Engineer: This site mixes nonpolar side chains on strands with several nearby aspartates, so a binder has to cover greasy surface without stranding negative charges away from water. The target is an MmcQ/YjbR family DNA-binding protein from Pantoea, and the binder is a nanobody.

Target sequence: MTKTVTAILPGDVVQVINVDDKDDQANFRGDNGAVLSLPIVPYDVDGQQHHISIYSDDIPDERIKEAIRTGR

Starting nanobody: QVQLQESGGGLVQAGGSLRLSCAASGNTSSINWMGWYRQAPGKEREFVAAINRGGNPSYADSVKGRFTISRDNAKNTVYLQMNSLKPEDTAVYYCASIFSGYWGQGTQVTVSS

Analyst: Every structure and binding verdict here comes from computation rather than measurement. Numbering runs sequentially along each chain, with no antibody scheme. Each trial makes swaps in the nanobody and is compared with the current lead, initially the starting design.

Engineer: What does N32R/I98W do, in CDR1 and CDR3?

Analyst: It gives a far poorer predicted binder. In the current lead, N32 hydrogen-bonds with target D57, and I98 rests against target P39 and V41. The variant has no reliable placement on the target. Both new side chains are larger, so crowding is plausible, but either could be responsible.

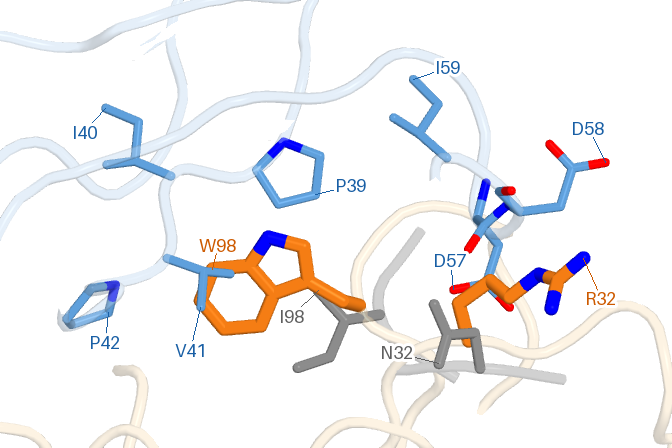
N32R/I98W is overlaid on the earlier pose near target P39, V41 and D57, with old side chains gray, new ones orange and target residues blue. Each close-up shows one of several predicted models, with close polar atoms joined by dashes; a bond that most other predictions lack is treated as absent in the text.

Engineer: And S58Q/F99R?

Analyst: This is also a much poorer predicted binder. S58 in CDR2 hydrogen-bonds to the backbone of target P42, while F99 in CDR3 lies against target P39, V41, I54 and D57. After the swaps, no convincing complex emerges. Arginine may suit that largely nonpolar patch badly, despite the nearby aspartate, though its effect is not isolated.

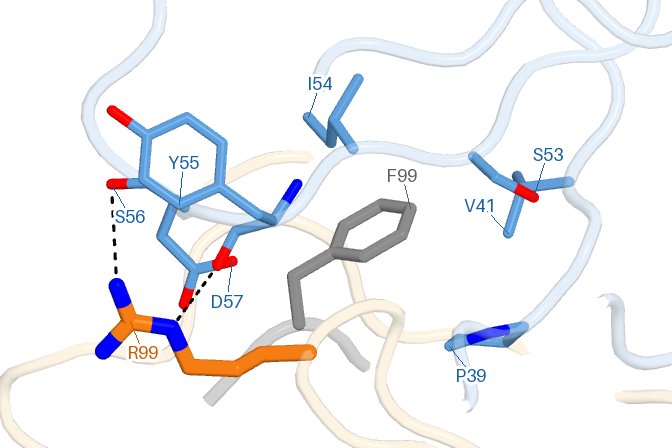
F99R is shown with target P39, V41, I54 and D57.

Engineer: How does N52T/G55L fare, in CDR2?

Analyst: It is a better predicted binder and becomes the current lead. N52's hydrogen bond to target D61 gives way to a glancing contact, and position 55 has no steady partner before or after. Elsewhere, binder W33 gains packing against target I52 and I54, while binder S100 loses its hydrogen bond to target D57. The added nonpolar burial may outweigh the lost bonds, but neither swap can take sole credit.

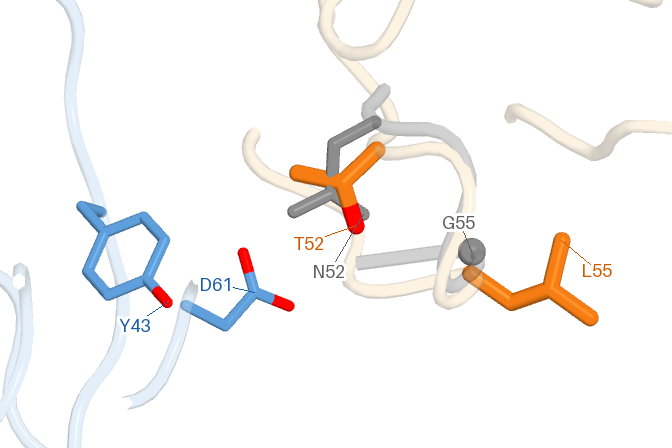
N52T/G55L appears with target Y43 and D61.

Engineer: What about N56F/F99N?

Analyst: The result is a far poorer predicted binder, with no dependable pose. In the current lead, N56 only grazes target Y43 and D44, whereas F99 covers the patch around target V41 and I54. Trading that ring for a small polar amide seems the likelier cause, although the new bulk at 56 could contribute.

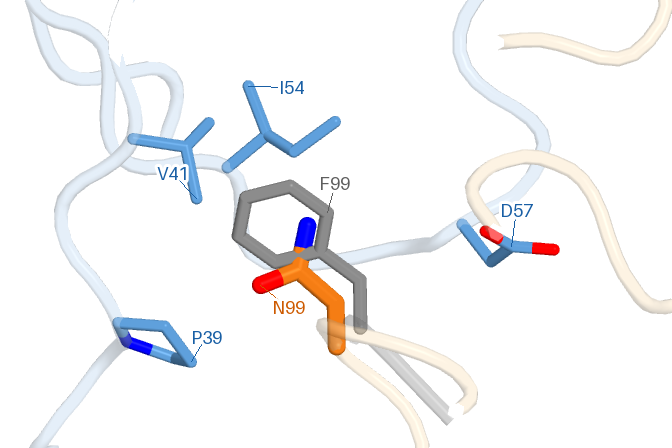
F99N is overlaid on the earlier pose beside target P39, V41, I54 and D57.

Engineer: What happens with S100L, in CDR3?

Analyst: That swap makes a better predicted binder and is carried forward. Serine by now only brushes target D57, while leucine packs against it. Even a charged residue offers carbon and backbone surface, and the longer side chain probably reaches it more fully.

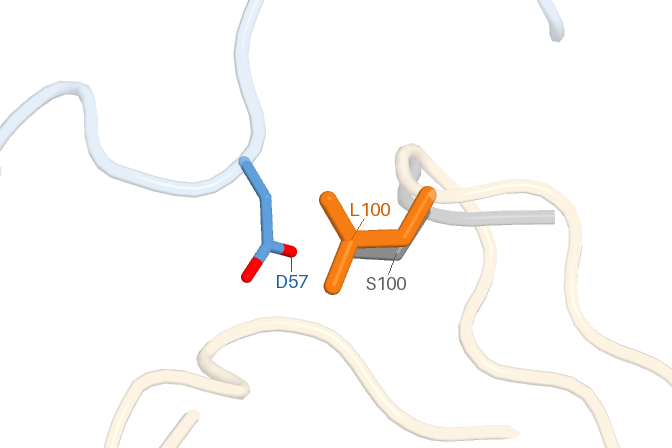
S100L is shown beside target D57.

Engineer: And T52R?

Analyst: As a predicted binder it is about equal, so T52 stays. Threonine hardly reaches target D61; arginine lies against it and hydrogen-bonds to the backbone of target I59. Binder N32 also gains a hydrogen bond to target D57. The cost of ordering and desolvating a long, charged side chain may cancel those gains.

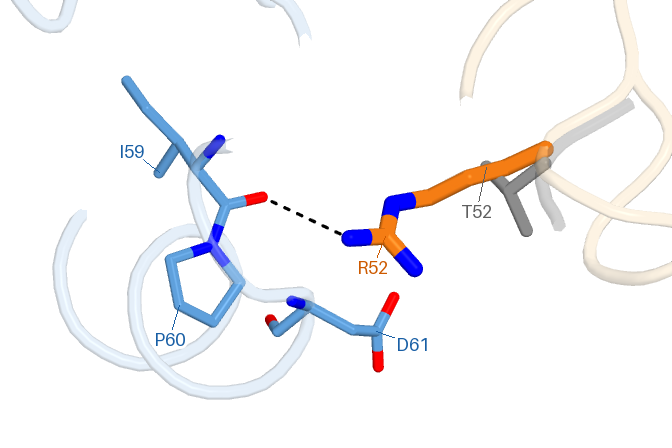
T52R appears with target I59, P60 and D61.

Engineer: What comes of W33L/T52N?

Analyst: A much poorer predicted binder, which cannot be placed with confidence. W33 in CDR1 spans target V41, Y43, I52 and I54, and its backbone hydrogen-bonds to target D57. Leucine is nonpolar too, but lacks the breadth of an indole. Since T52N merely restores the starting residue near target D61, I suspect the loss of tryptophan.

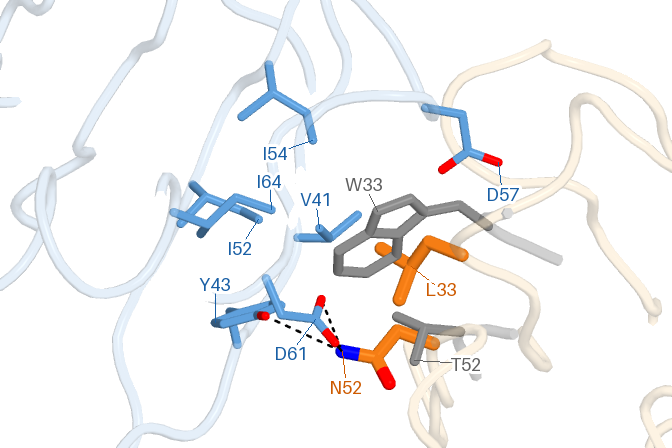
W33L/T52N is shown with target V41, Y43, I52, I54, D57 and D61.

Engineer: How about S58V/I98M?

Analyst: This pair yields a far poorer predicted binder, again without a trustworthy pose. Valine removes the hydroxyl of S58, which is hydrogen-bonded to target P42, and adds a branch. Methionine replaces the compact isoleucine on target P39 and V41 with a more flexible chain. Either change of shape could spoil the fit.

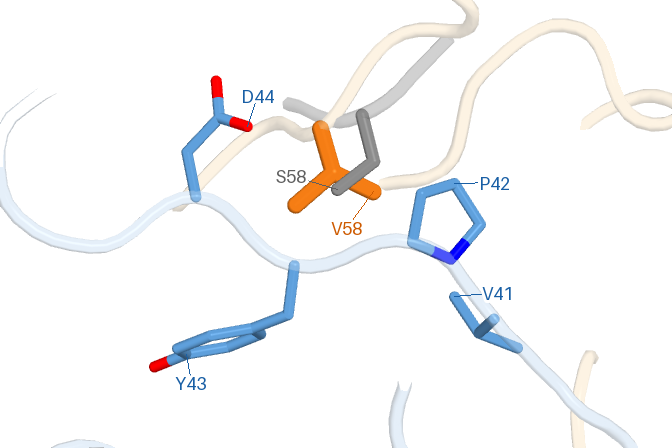
S58V appears beside target V41, P42, Y43 and D44.

Engineer: What does I31N do, in CDR1?

Analyst: It is a poorer predicted binder, so I31 remains. Isoleucine has only marginal contact with target D57, while asparagine hydrogen-bonds to it through the binder's backbone. These contacts do not explain the decline.

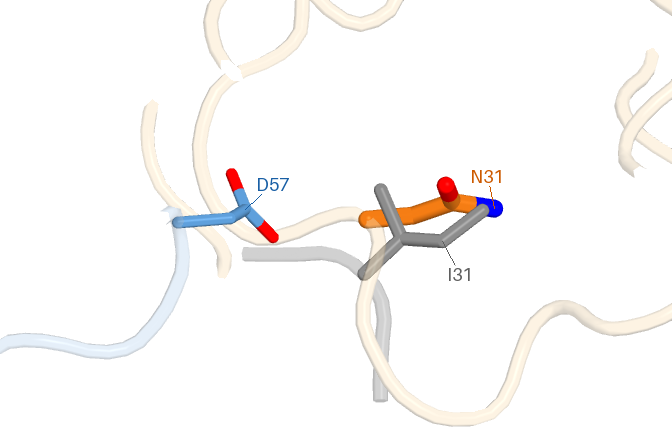
I31N is shown next to target D57.

Engineer: And I31H/F99E?

Analyst: That variant is a far poorer predicted binder, and its position on the target is uncertain. I31 only skims target D57, but F99 is closely packed. Glutamate there would bring a negative charge onto nonpolar surface and near target D57, a plausible penalty. Position 31 is sensitive by itself, however, so histidine may share the blame.

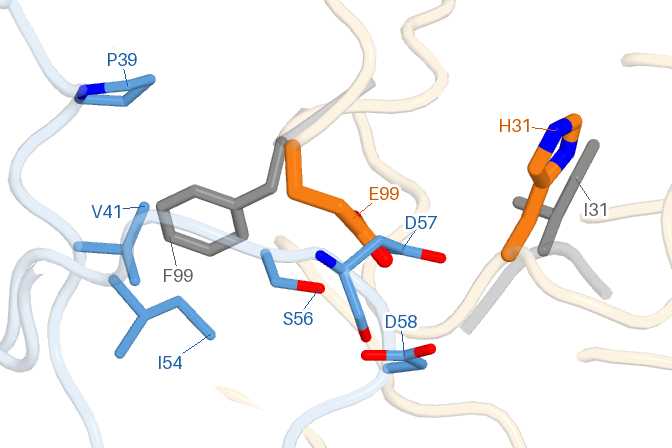
I31H/F99E is overlaid on the earlier pose near target P39, V41, I54 and D57.

Engineer: What is the outcome for S58R/Y59L, in CDR2?

Analyst: It is a much poorer predicted binder. Arginine lies against target P42 and Y43 but lacks serine's hydrogen bond to the P42 backbone. Y59 lightly touches target P42 and Q49, and leucine keeps only the touch on P42. Bulk at 58 may hinder a close approach, though losing the ring at 59 could also matter.

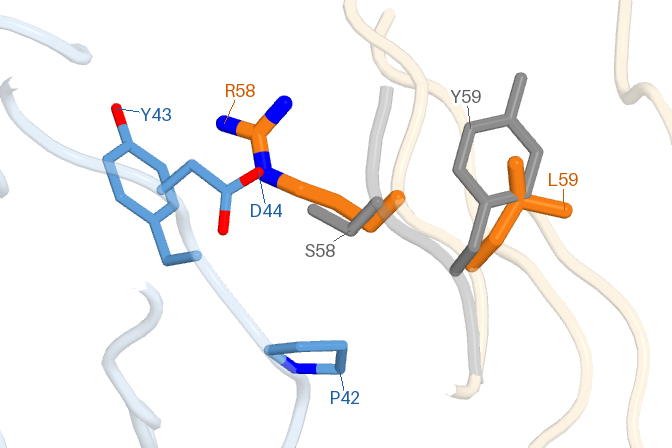
S58R/Y59L appears with target P42, Y43 and D44.

Engineer: And T52S/S58R?

Analyst: Again the design is a far poorer predicted binder, this time with no credible pose. T52S trims a methyl group from a residue that scarcely meets target D61, while S58R replaces the small partner of target P42. Arginine at 58 is common to this trial and the previous one, which casts suspicion on it without isolating it.

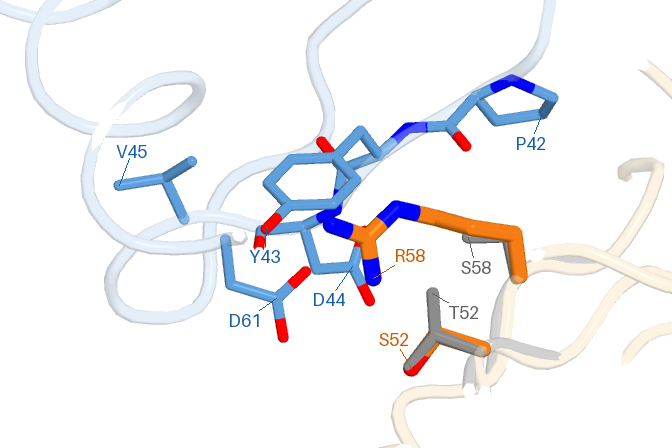
T52S/S58R is overlaid on the earlier pose near target P42, Y43, D44 and D61.

Engineer: How does S30N/N32Y turn out, in CDR1?

Analyst: It produces a much poorer predicted binder. Position 30 just grazes target D57 either way. Tyrosine at 32 keeps the packing on D57 and the bond from its own backbone, and adds a hydrogen bond to target D61. However, asparagine's bond to the D57 backbone disappears. That short-range link may position the loop in a way the new bond cannot.

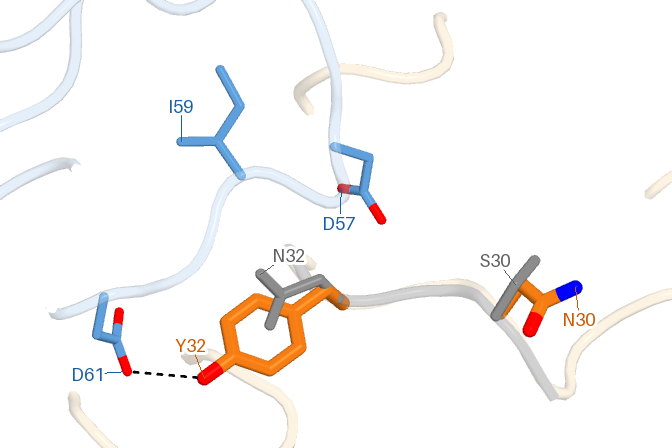
S30N/N32Y is shown with target D57, I59 and D61.

Engineer: What about P57T/S58G, in CDR2?

Analyst: This is a better predicted binder, and it takes over as the current lead. Position 57 still only brushes target D44. Glycine gives up serine's hydrogen bond and packing at target P42, leaving faint contact with P42 and Q49.

The gains lie next door: binder N56 packs against target D44 and hydrogen-bonds to its backbone, and the backbone of binder Y59 bonds to target Q49. Meanwhile, binder F47 loses its packing on target V41, and binder K64 its bond to Q49. Removing proline's constraint and adding glycine's freedom may let this segment settle against the target, though the two effects cannot be separated.

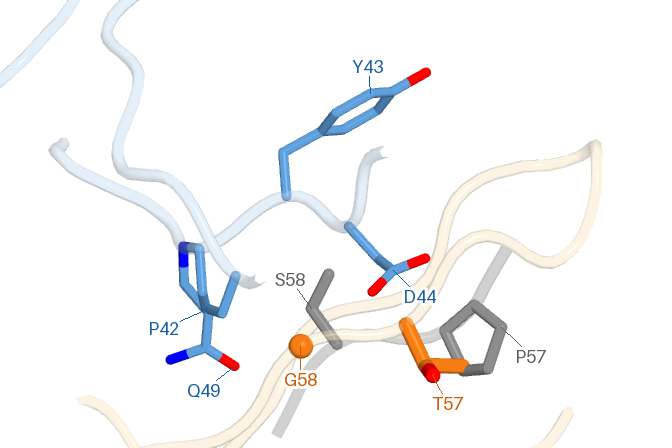
P57T/S58G appears with target P42, Y43, D44 and Q49.

Engineer: What follows from I31T/F99A?

Analyst: A far poorer predicted binder, lacking a well-defined complex. Alanine's methyl group cannot span target P39, V41, I54 and D57 as phenylalanine does, so it probably leaves a gap. The swap at 31, on the fringe of target D57, may add to the loss.

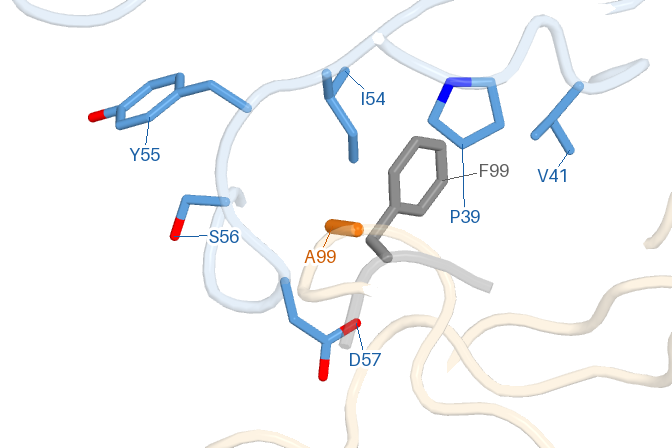
F99A is shown with target P39, V41, I54 and D57.

Engineer: And Y59F/L100I?

Analyst: It is a comparable predicted binder, and the current lead stands. F59 keeps the backbone hydrogen bond to target Q49, which needs no hydroxyl, and I100 rests on target D57 as leucine does. Binder N32 gains a bond to the backbone of target I59, and binder W33 and F47 gain packing on target I64 and V41, respectively. In exchange, binder N56 loses its hold on target D44, and binder I98 its packing on V41. The changes appear to balance.

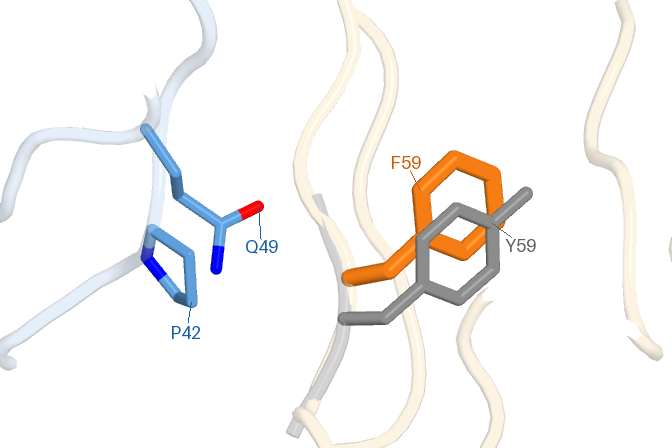
Y59F appears beside target P42 and Q49.

Engineer: What does N32G/F99I give?

Analyst: It gives a much poorer predicted binder. Glycine retains the bond from its backbone to target D57 but loses asparagine's side-chain bond and packing. Isoleucine contacts target I54, S56 and D57 without covering P39 and V41. Binder W33, F47 and T52 gain some packing, while N56, I98 and L100 lose some. Nonpolar character alone may be insufficient at 99, although N32G could also account for the drop.

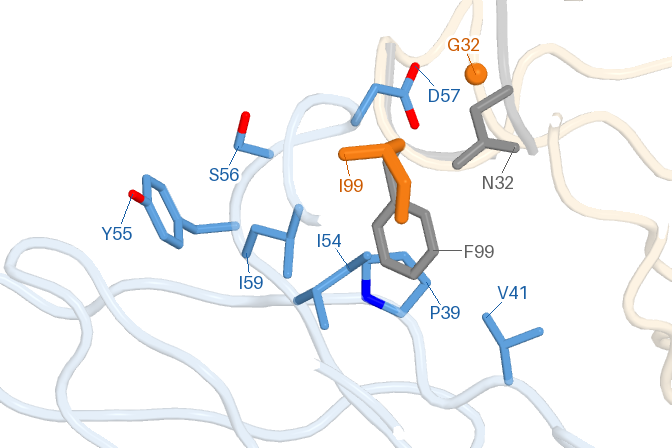
N32G/F99I is shown with target P39, V41, I54, S56 and D57.

Engineer: Which design comes out best overall?

Analyst: The one carrying N52T/G55L/P57T/S58G/S100L. It is a far better predicted binder than the starting nanobody, and its interface is modelled with confidence.

Final sequence: QVQLQESGGGLVQAGGSLRLSCAASGNTSSINWMGWYRQAPGKEREFVAAITRGLNTGYADSVKGRFTISRDNAKNTVYLQMNSLKPEDTAVYYCASIFLGYWGQGTQVTVSS

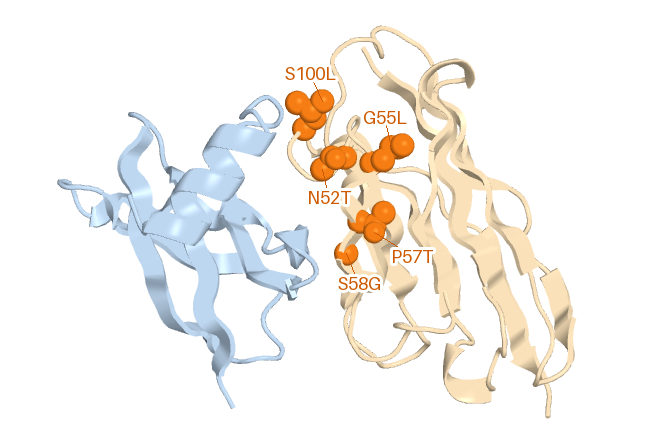
The whole final complex shows the target in pale blue and the binder in pale orange, with side chains that differ from the start as orange spheres.

Engineer: So what does this target want from a binder?

Analyst: The predictions favor broad aromatic side chains over its nonpolar strands: binder W33 on target V41, Y43, I52 and I54, and binder F99 on target P39, V41, I54 and D57. Binder I98 adds aliphatic cover on P39 and V41, and framework F47 meets target P42. Around target D57, they favor the short amide of binder N32, backbone hydrogen bonds from positions 32 and 33, and leucine or isoleucine at 100.

In CDR2, they favor threonine at 57 with glycine at 58, an arrangement in which binder N56 engages target D44 and the backbone at 59 engages target Q49. Position 52 accepts threonine or arginine about equally.

They disfavor asparagine at 31 and, on the evidence of paired swaps only, replacing N32, W33, I98 or F99, or enlarging position 58. Although the site is acidic, no trial that adds arginine gives a better predicted binder, and an extra hydrogen bond is no guarantee either. The predictions favor keeping the aromatic core and improving the fit around it.